# A nanobody against a TLP18.3/Psb32/MOLO-1 phosphatase protein

The target, an Actinoplanes protein or possibly one domain of it: MTVGDVTPLEQPVDSPFSTRQLLRLDEALRVADRVTGLNFSIYLGPLEDPSRESAEKLHAQTRDPRRAVLIAVSPEQRKLEIITGSDARKRISDRDAKLAGLSMAASFGGGDLAGGLMIGIDQLASHAGRA

The starting nanobody, 124 residues long: QVQLVESGGGLVQAGDSLRLACAASGITDDLRTVGWFRQAPGKEREYIARIYTKIGIAYYADSVKGRYTISRDNAKNTAYLQMNSLKPEDTANYYCAAGLVATPDTSESTFDYWGQGTQVTVSS

Here is the predicted structure of the unmutated complex.
């Protein structure tokens, strides 16, 4: 009896990430959380104008916003916002966040969305340091 | 051990909106994705939508794009399915599902936990 045959993996046609990229991004966020004691997350989708305020609303909906670091990206609008909560901001300065954002934007401009996000997560977590 | 409980189902008229909720309890820190499936009478259960817990991106089956919106309140460990412009064809038992791997694969086998379902009936 053949039960539980592996169904071929299906990816949505308009997915910005391959299966491998999605798994690596999820793990990078989890590792950043464990190392820093903060709460890292990504939003990928449209951002209403002004994009900063839109991202701040998304950030407020995260678990424990004071420790939250949100990377909000809209590739189609070419928008990137990094929102840090009040406790996270004590460990990641606005200047640190801006520098990480410039690094990510450079990679996005080269067509590497997942790689840019990985770089940004690593840089932000490095600035925050160990918890 | 995770338990999923759906709520918000009921009887509505065509054209109405309805919001389903899926509350997760137990050891939920390992959940990577939450999704919704539905099963109409006499049909196989079909994938509708999913959202990831750390990567805020949502995916939808073509049959519901533009009418349904999935969202998640991470503080409450609750996912929502907003259903607009409901049609009699949307009549089904709606199941919440959650997975331990952040995969884009929509197969039922990639979801590790399932709720008992909530009935949505859309009359003409």
């Amino acid at each position: 009896m053949t039960v539980g045959d592996v169904t071929p993996l299906e990816q949505p046609v308009d997915s910005p990430f391959s299966t491998r990229q999605l798994l690596r991004l999820d793990e990078a966020l989890r590792v950043a959380d464990r190392v820093t004691g903060l709460n890292f997350s990504i939003y990928l989708g449209p951002l209403e104008d002004p994009s900063r305020e839109s991202a701040e609303k998304l950030h407020a909906q995260t678990r424990d916003p004071r420790r939250a670091v949100l990377i909000a990206v809209s590739p189609e609008q070419r928008k990137l916002e990094i929102i840090t909560g009040s406790d996270a901001r004590k460990r990641i300065s606005d200047r640190d966040a801006k520098l990480a954002g410039l690094s990510m934007a450079a990679s996005f401009g080269g067509g590497d969305l997942a790689g840019g996000l990985m770089i940004g997560i690593d840089q932000l977590a490095s600035h925050a340091g160990r918890a | 051990q995770v338990q999923l409980v759906e709520s918000g189902g009921g009887l509505v008229q065509a054209g109405d909106s309805l919001r389903l909720a899926c509350a997760a309890s137990g050891i939920t820190d390992d959940l990577r994705t939450v999704g919704w499936f539905r099963q109409a009478p006499g049909k196989e259960r079909e994938y509708i939508a999913r959202i990831y817990t750390k990567i805020g991106i949502a995916y939808y089956a073509d049959s519901v794009k533009g009418r349904y919106t999935i969202s998640r309140d991470n503080a409450k460990n609750t996912a929502y399915l907003q259903m607009n412009s409901l049609k009699p064809e949307d009549t089904a038992n709606y199941y919440c599902a959650a997975g331990l791997v952040a995969t884009p694969d929509t197969s039922e086998s990639t979801f590790d936990y399932w709720g008992q379902g909530t009935q949505v009936t859309v009359s003409s």

The site had three parts: a target helix running from Thr19 to Asp33, a strand from Asn39 to Leu44, and a loop from Gln11 to Ser18. The nanobody's CDR1 and CDR3 met the helix, while its CDR2 reached all three. Residues are numbered sequentially along each chain, without an antibody numbering scheme.

All structures and binding changes here were predicted by computer, and none was measured. Each mutant was compared with the parent, meaning the best design up to that point.

## CDR1 and the charged face of the helix

Let us begin with R32E, which made predicted binding much weaker. The nanobody's Arg32 had formed a salt bridge with target Asp26 while lying against the like-charged Arg30. Glutamate reversed the arrangement, pairing with Arg30 and facing repulsion from Asp26. The pose shifted, and the binder's Gly56 lost its backbone hydrogen bond to target Leu44. Apparently the two salt bridges were not interchangeable.

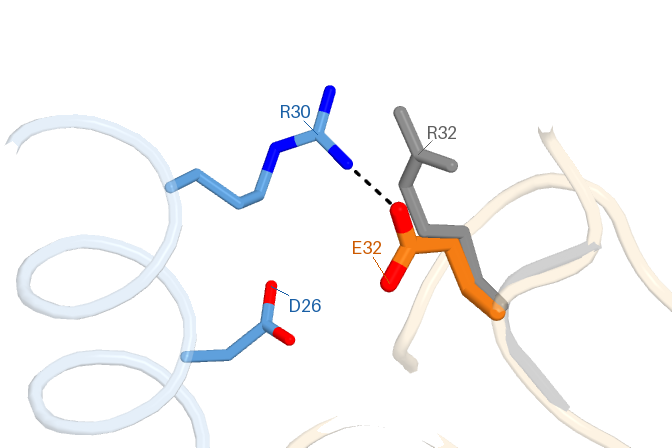
R32E beside target Asp26 and Arg30, with the old binder laid onto the new pose, the old side chain in gray, the new one in orange and target residues in blue. In every panel, a dashed line is a polar contact in that particular model; the text goes by what most predictions agree on, which may be fewer bonds.

With R32Y, predicted affinity was also far lower. Tyrosine rested against target Asp26 and Arg30 but had no charge to offer. The binder moved, and its Lys54 and Gly56 lost their backbone hydrogen bonds to the target strand. Both mutations gave up the salt bridge to Asp26, which suggests that this pairing helped hold the whole nanobody in position.

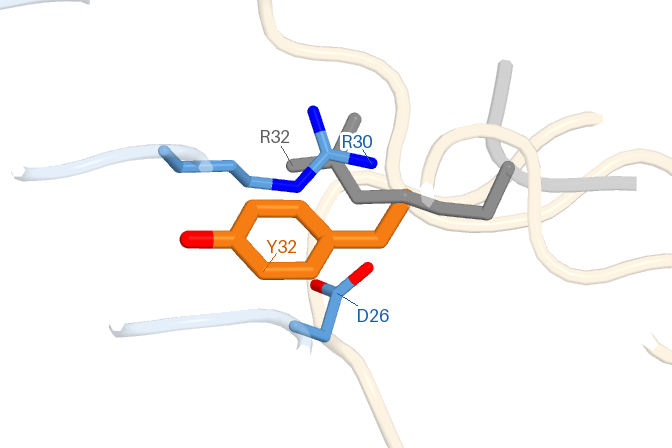
R32Y with target Asp26 and Arg30.

## CDR2 between the helix and the strand

The K54D mutant was expected to be a weaker binder. In the parent, Lys54 lay along target Leu29 and Arg30, formed a salt bridge with Asp33, and hydrogen-bonded to Asn39 and the backbone of Phe40. Aspartate kept only the main-chain bond to Ile42 and, in a shifted pose, put a negative charge near Asp33. It probably had both too little reach and an unsuitable charge.

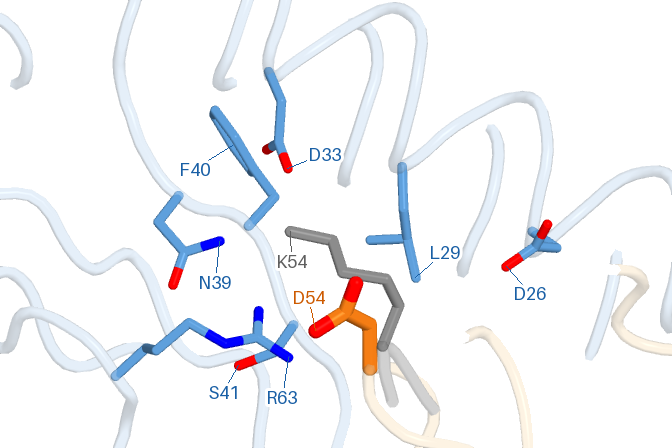
K54D among target Leu29, Asp33, Asn39 and Phe40.

K54V sent computed binding sharply down. The model could not place this mutant reliably, so we cannot read its contacts. Valine avoids the charge repulsion, but like aspartate it lacks lysine's long stem and positive tip, and that shared loss may explain both results.

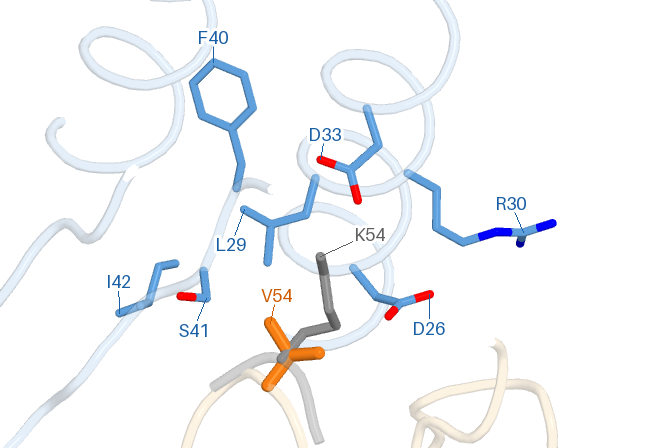
K54V with target Leu29, Arg30, Asp33 and Ile42.

Three residues along, I57R lowered predicted affinity. The binder's Ile57 had sat against target Pro16 and Leu44, and arginine still touched both. Nearby, the binder's Tyr59 gained contact with Asp14 and Pro16 but lost its hydrogen bond to Ser15. The contacts give no clear cause, although a charged group may be poorly accommodated on such a nonpolar patch.

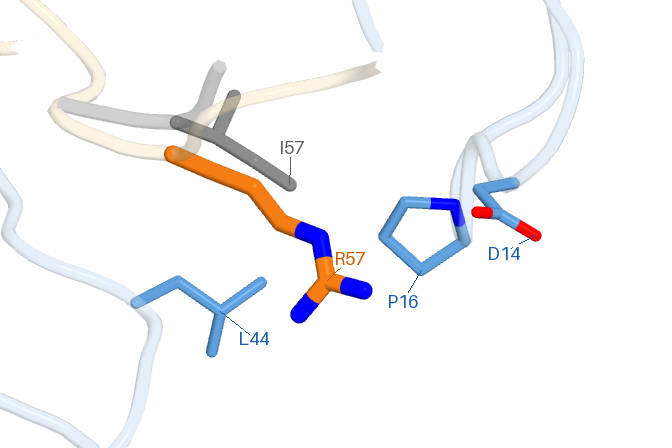
I57R near target Asp14, Pro16 and Leu44.

For I57L, predicted binding was essentially unchanged. Leucine kept the contacts with target Pro16 and Leu44 and added Phe17. One hydrophobic side chain seemed to serve as well as the other, and the parent kept isoleucine.

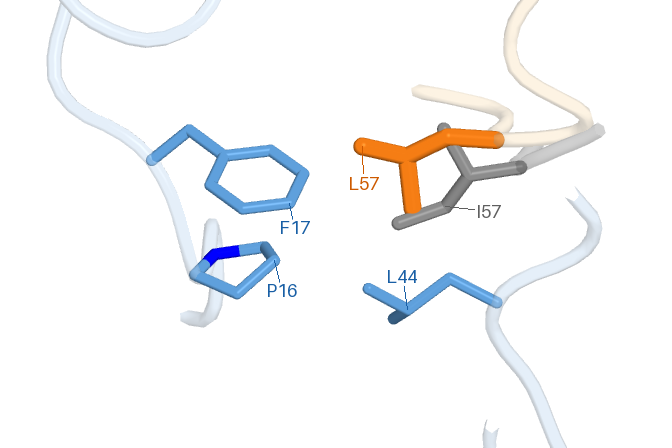
I57L against target Pro16, Phe17 and Leu44.

Next came G56T, and computed binding went up. The binder's Gly56 had hydrogen-bonded through its backbone to target Ile42 and Leu44. Threonine kept the backbone bond to Ile42, lost the one to Leu44, and brought a side chain up against Tyr43. As the pose adjusted, the binder's Ile57 moved from Pro16 to Phe17. Threonine favors extended backbones and covers surface that glycine cannot, either of which could help beside a strand. This mutant became the parent.

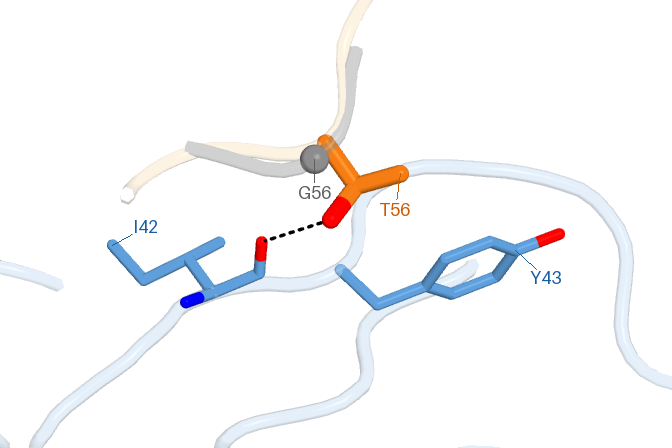
G56T alongside target Ile42 and Tyr43.

On that background, I55N left predicted binding far weaker. The binder's Ile55 had been nestled among target Leu25, Leu29 and Ile42, where helix and strand meet. No dependable pose emerged for the mutant. Asparagine is close to isoleucine in size, but its polar amide would probably find few partners in this hydrophobic pocket.

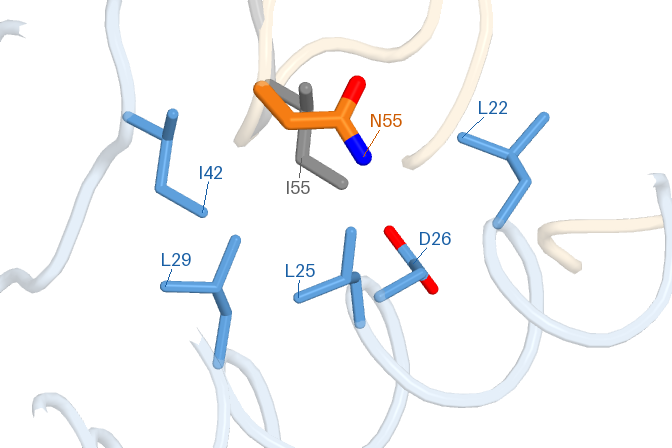
I55N with target Leu25, Leu29 and Ile42.

## CDR3 and the start of the helix

The P104I mutant was expected to be a stronger binder. The nanobody's Pro104 had leaned on target Thr19 and Leu22. In a shifted pose, isoleucine lay against Ser18 and made a backbone hydrogen bond to Thr19. Replacing proline frees a backbone NH and relaxes the loop's geometry, which may have allowed a better fit.

The effects reached CDR2, where Thr53 and Lys54 engaged target Arg30 and position 56 regained its backbone bond to Leu44, although Tyr59 left Pro12. The benefit may therefore have been spread across the interface. The parent now carried G56T and P104I.

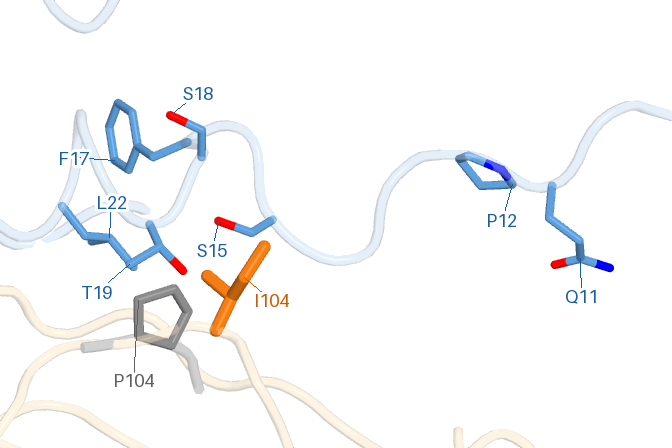
P104I near target Ser18, Thr19 and Leu22.

Next door, D105S left predicted affinity about level. The binder's Asp105 had only grazed target Thr19, and serine made no consistent contact. New contacts of the binder's Tyr59 with Pro12 and Ile104 with Gln11 brought no evident benefit. The position seemed peripheral, and aspartate stayed.

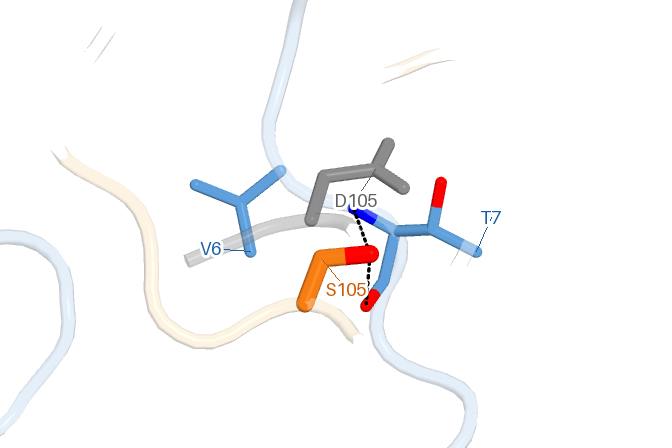
D105S with target Val6 and Thr7.

## CDR2 on the hydrophobic surface and the target loop

I57L was then tried on this newer parent, and computed binding again held steady. Isoleucine was now touching target Phe17 and Leu44, and leucine added Pro16 as the pose moved. The changed background had not revealed a preference between them, so isoleucine remained.

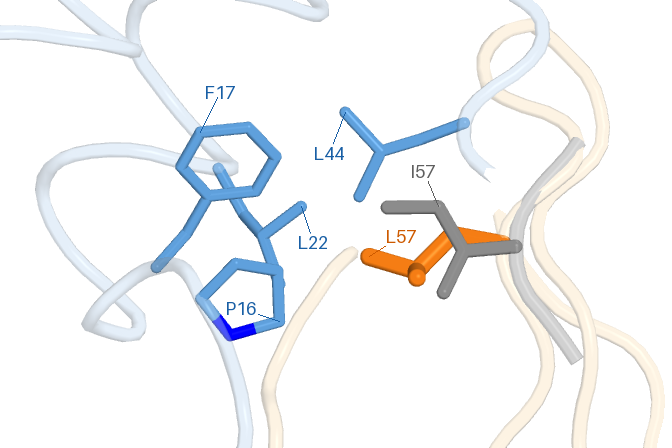
I57L in the newer parent, with target Pro16, Phe17, Leu22 and Leu44.

Predicted binding was much the same with I57M. The longer, flexible methionine kept target Phe17 and Leu44 and reached Pro16 and Leu22, while the binder's Ala102 also met Leu22. Touching more of the target did not translate into a gain, and the mutation was not kept.

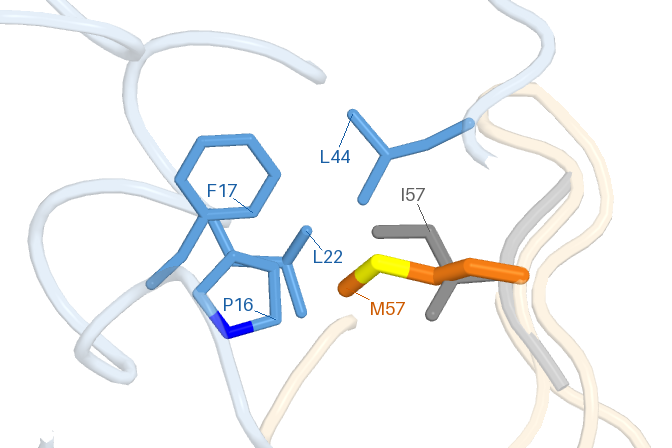
I57M against target Pro16, Phe17, Leu22 and Leu44.

I55W gave a much lower predicted affinity. Tryptophan kept target Leu25 and Ile42, lost Leu29, and spread onto Phe17, Leu22 and Asp26. The binder's Thr53 and Lys54 let go of Arg30, and Thr56 exchanged its main-chain bond to Leu44 for one from its side chain. The large ring probably could not sit in the pocket without disturbing its neighbors. Taken with asparagine, it suggests that this position needed a suitable shape as well as hydrophobicity.

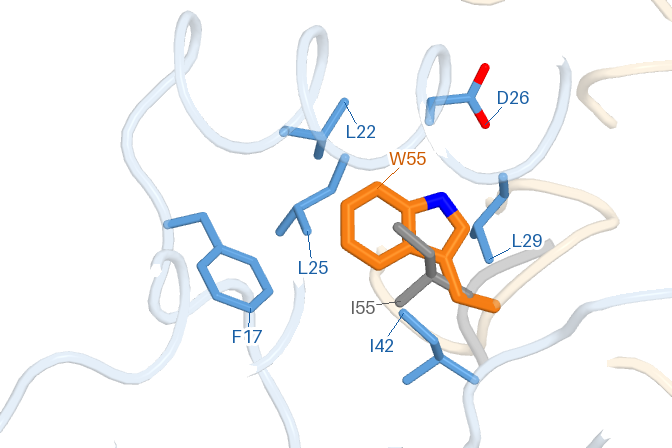
I55W among target Phe17, Leu22, Leu25, Asp26, Leu29 and Ile42.

With I57F, computed binding barely moved. Like methionine, phenylalanine added target Pro16 and Leu22 to isoleucine's Phe17 and Leu44. The binder's Tyr59, Ala102 and Ile104 also picked up contacts, with no net benefit. This patch evidently had room for a ring, but the parent stayed as it was.

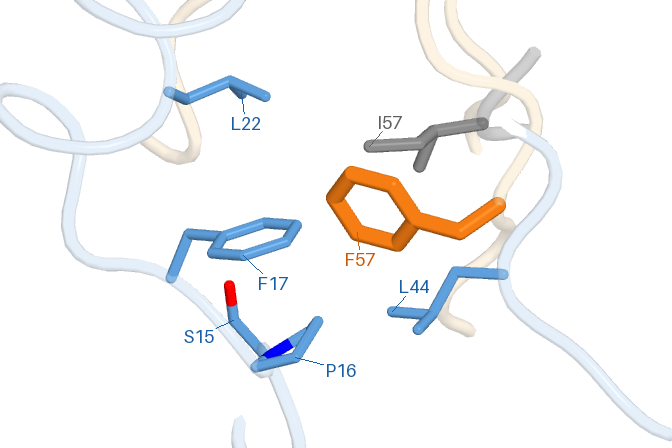
I57F with target Pro16, Phe17, Leu22 and Leu44.

Y59I made predicted binding stronger. The binder's Tyr59 had lain against target Asp14 and Ser15 and hydrogen-bonded to Ser15. Isoleucine kept only the packing against Ser15, and the binder's Thr56 lost its main-chain bond to Leu44. These losses do not explain the improvement, though a smaller side chain may have fitted more easily against the target loop. The mutation was kept.

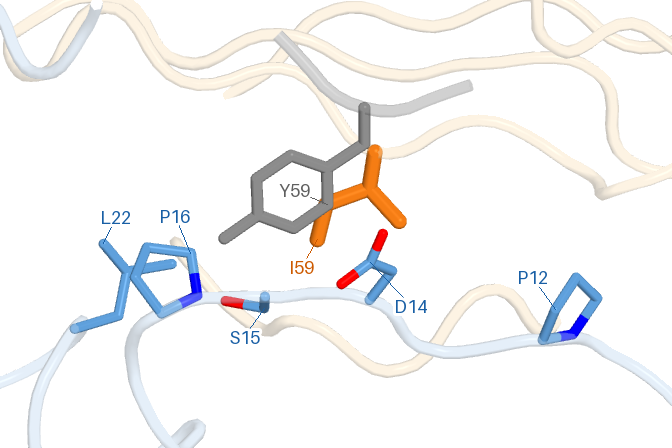
Y59I beside target Asp14 and Ser15.

## The assembled interface

The best design combined G56T, Y59I and P104I: QVQLVESGGGLVQAGDSLRLACAASGITDDLRTVGWFRQAPGKEREYIARIYTKITIAIYADSVKGRYTISRDNAKNTAYLQMNSLKPEDTANYYCAAGLVATIDTSESTFDYWGQGTQVTVSS

Its predicted binding was far stronger than that of the starting nanobody, and its interface was modelled with confidence. The Thr56 side chain hydrogen-bonded to the target backbone at Ile42 and Leu44, and Ile104 touched target Val13, Ser15, Ser18 and Thr19. Around the edge, the binder's Lys65 paired with Asp14, Asn74 and Asn77 bonded to Arg63, Thr103 to Thr19, and Thr106 to Gln11. None of those edge residues was tested by mutation.

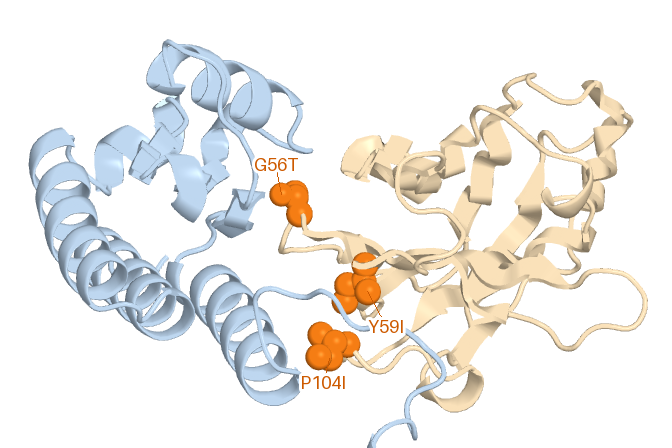
The whole final complex, with the target in pale blue, the binder in pale orange and the side chains that differ from the start as orange spheres.

## What this target wants

The predictions favored an interface carried by binder positions 32, 54 and 55. That meant arginine at 32 facing target Asp26, lysine at 54 reaching Asp33 and the strand, and a compact hydrophobe, isoleucine, at 55 among Leu25, Leu29 and Ile42.

Around that core, they favored threonine over glycine at binder position 56, along the target strand, and isoleucine at 59 and 104, near the target loop. Position 57 accepted every hydrophobic side chain tried, and 105 took aspartate or serine equally well.

The changes to avoid, by these predictions, were removing or reversing the positive charge at 32 or 54, putting a polar or very bulky residue at 55, and placing arginine on the hydrophobic patch at 57.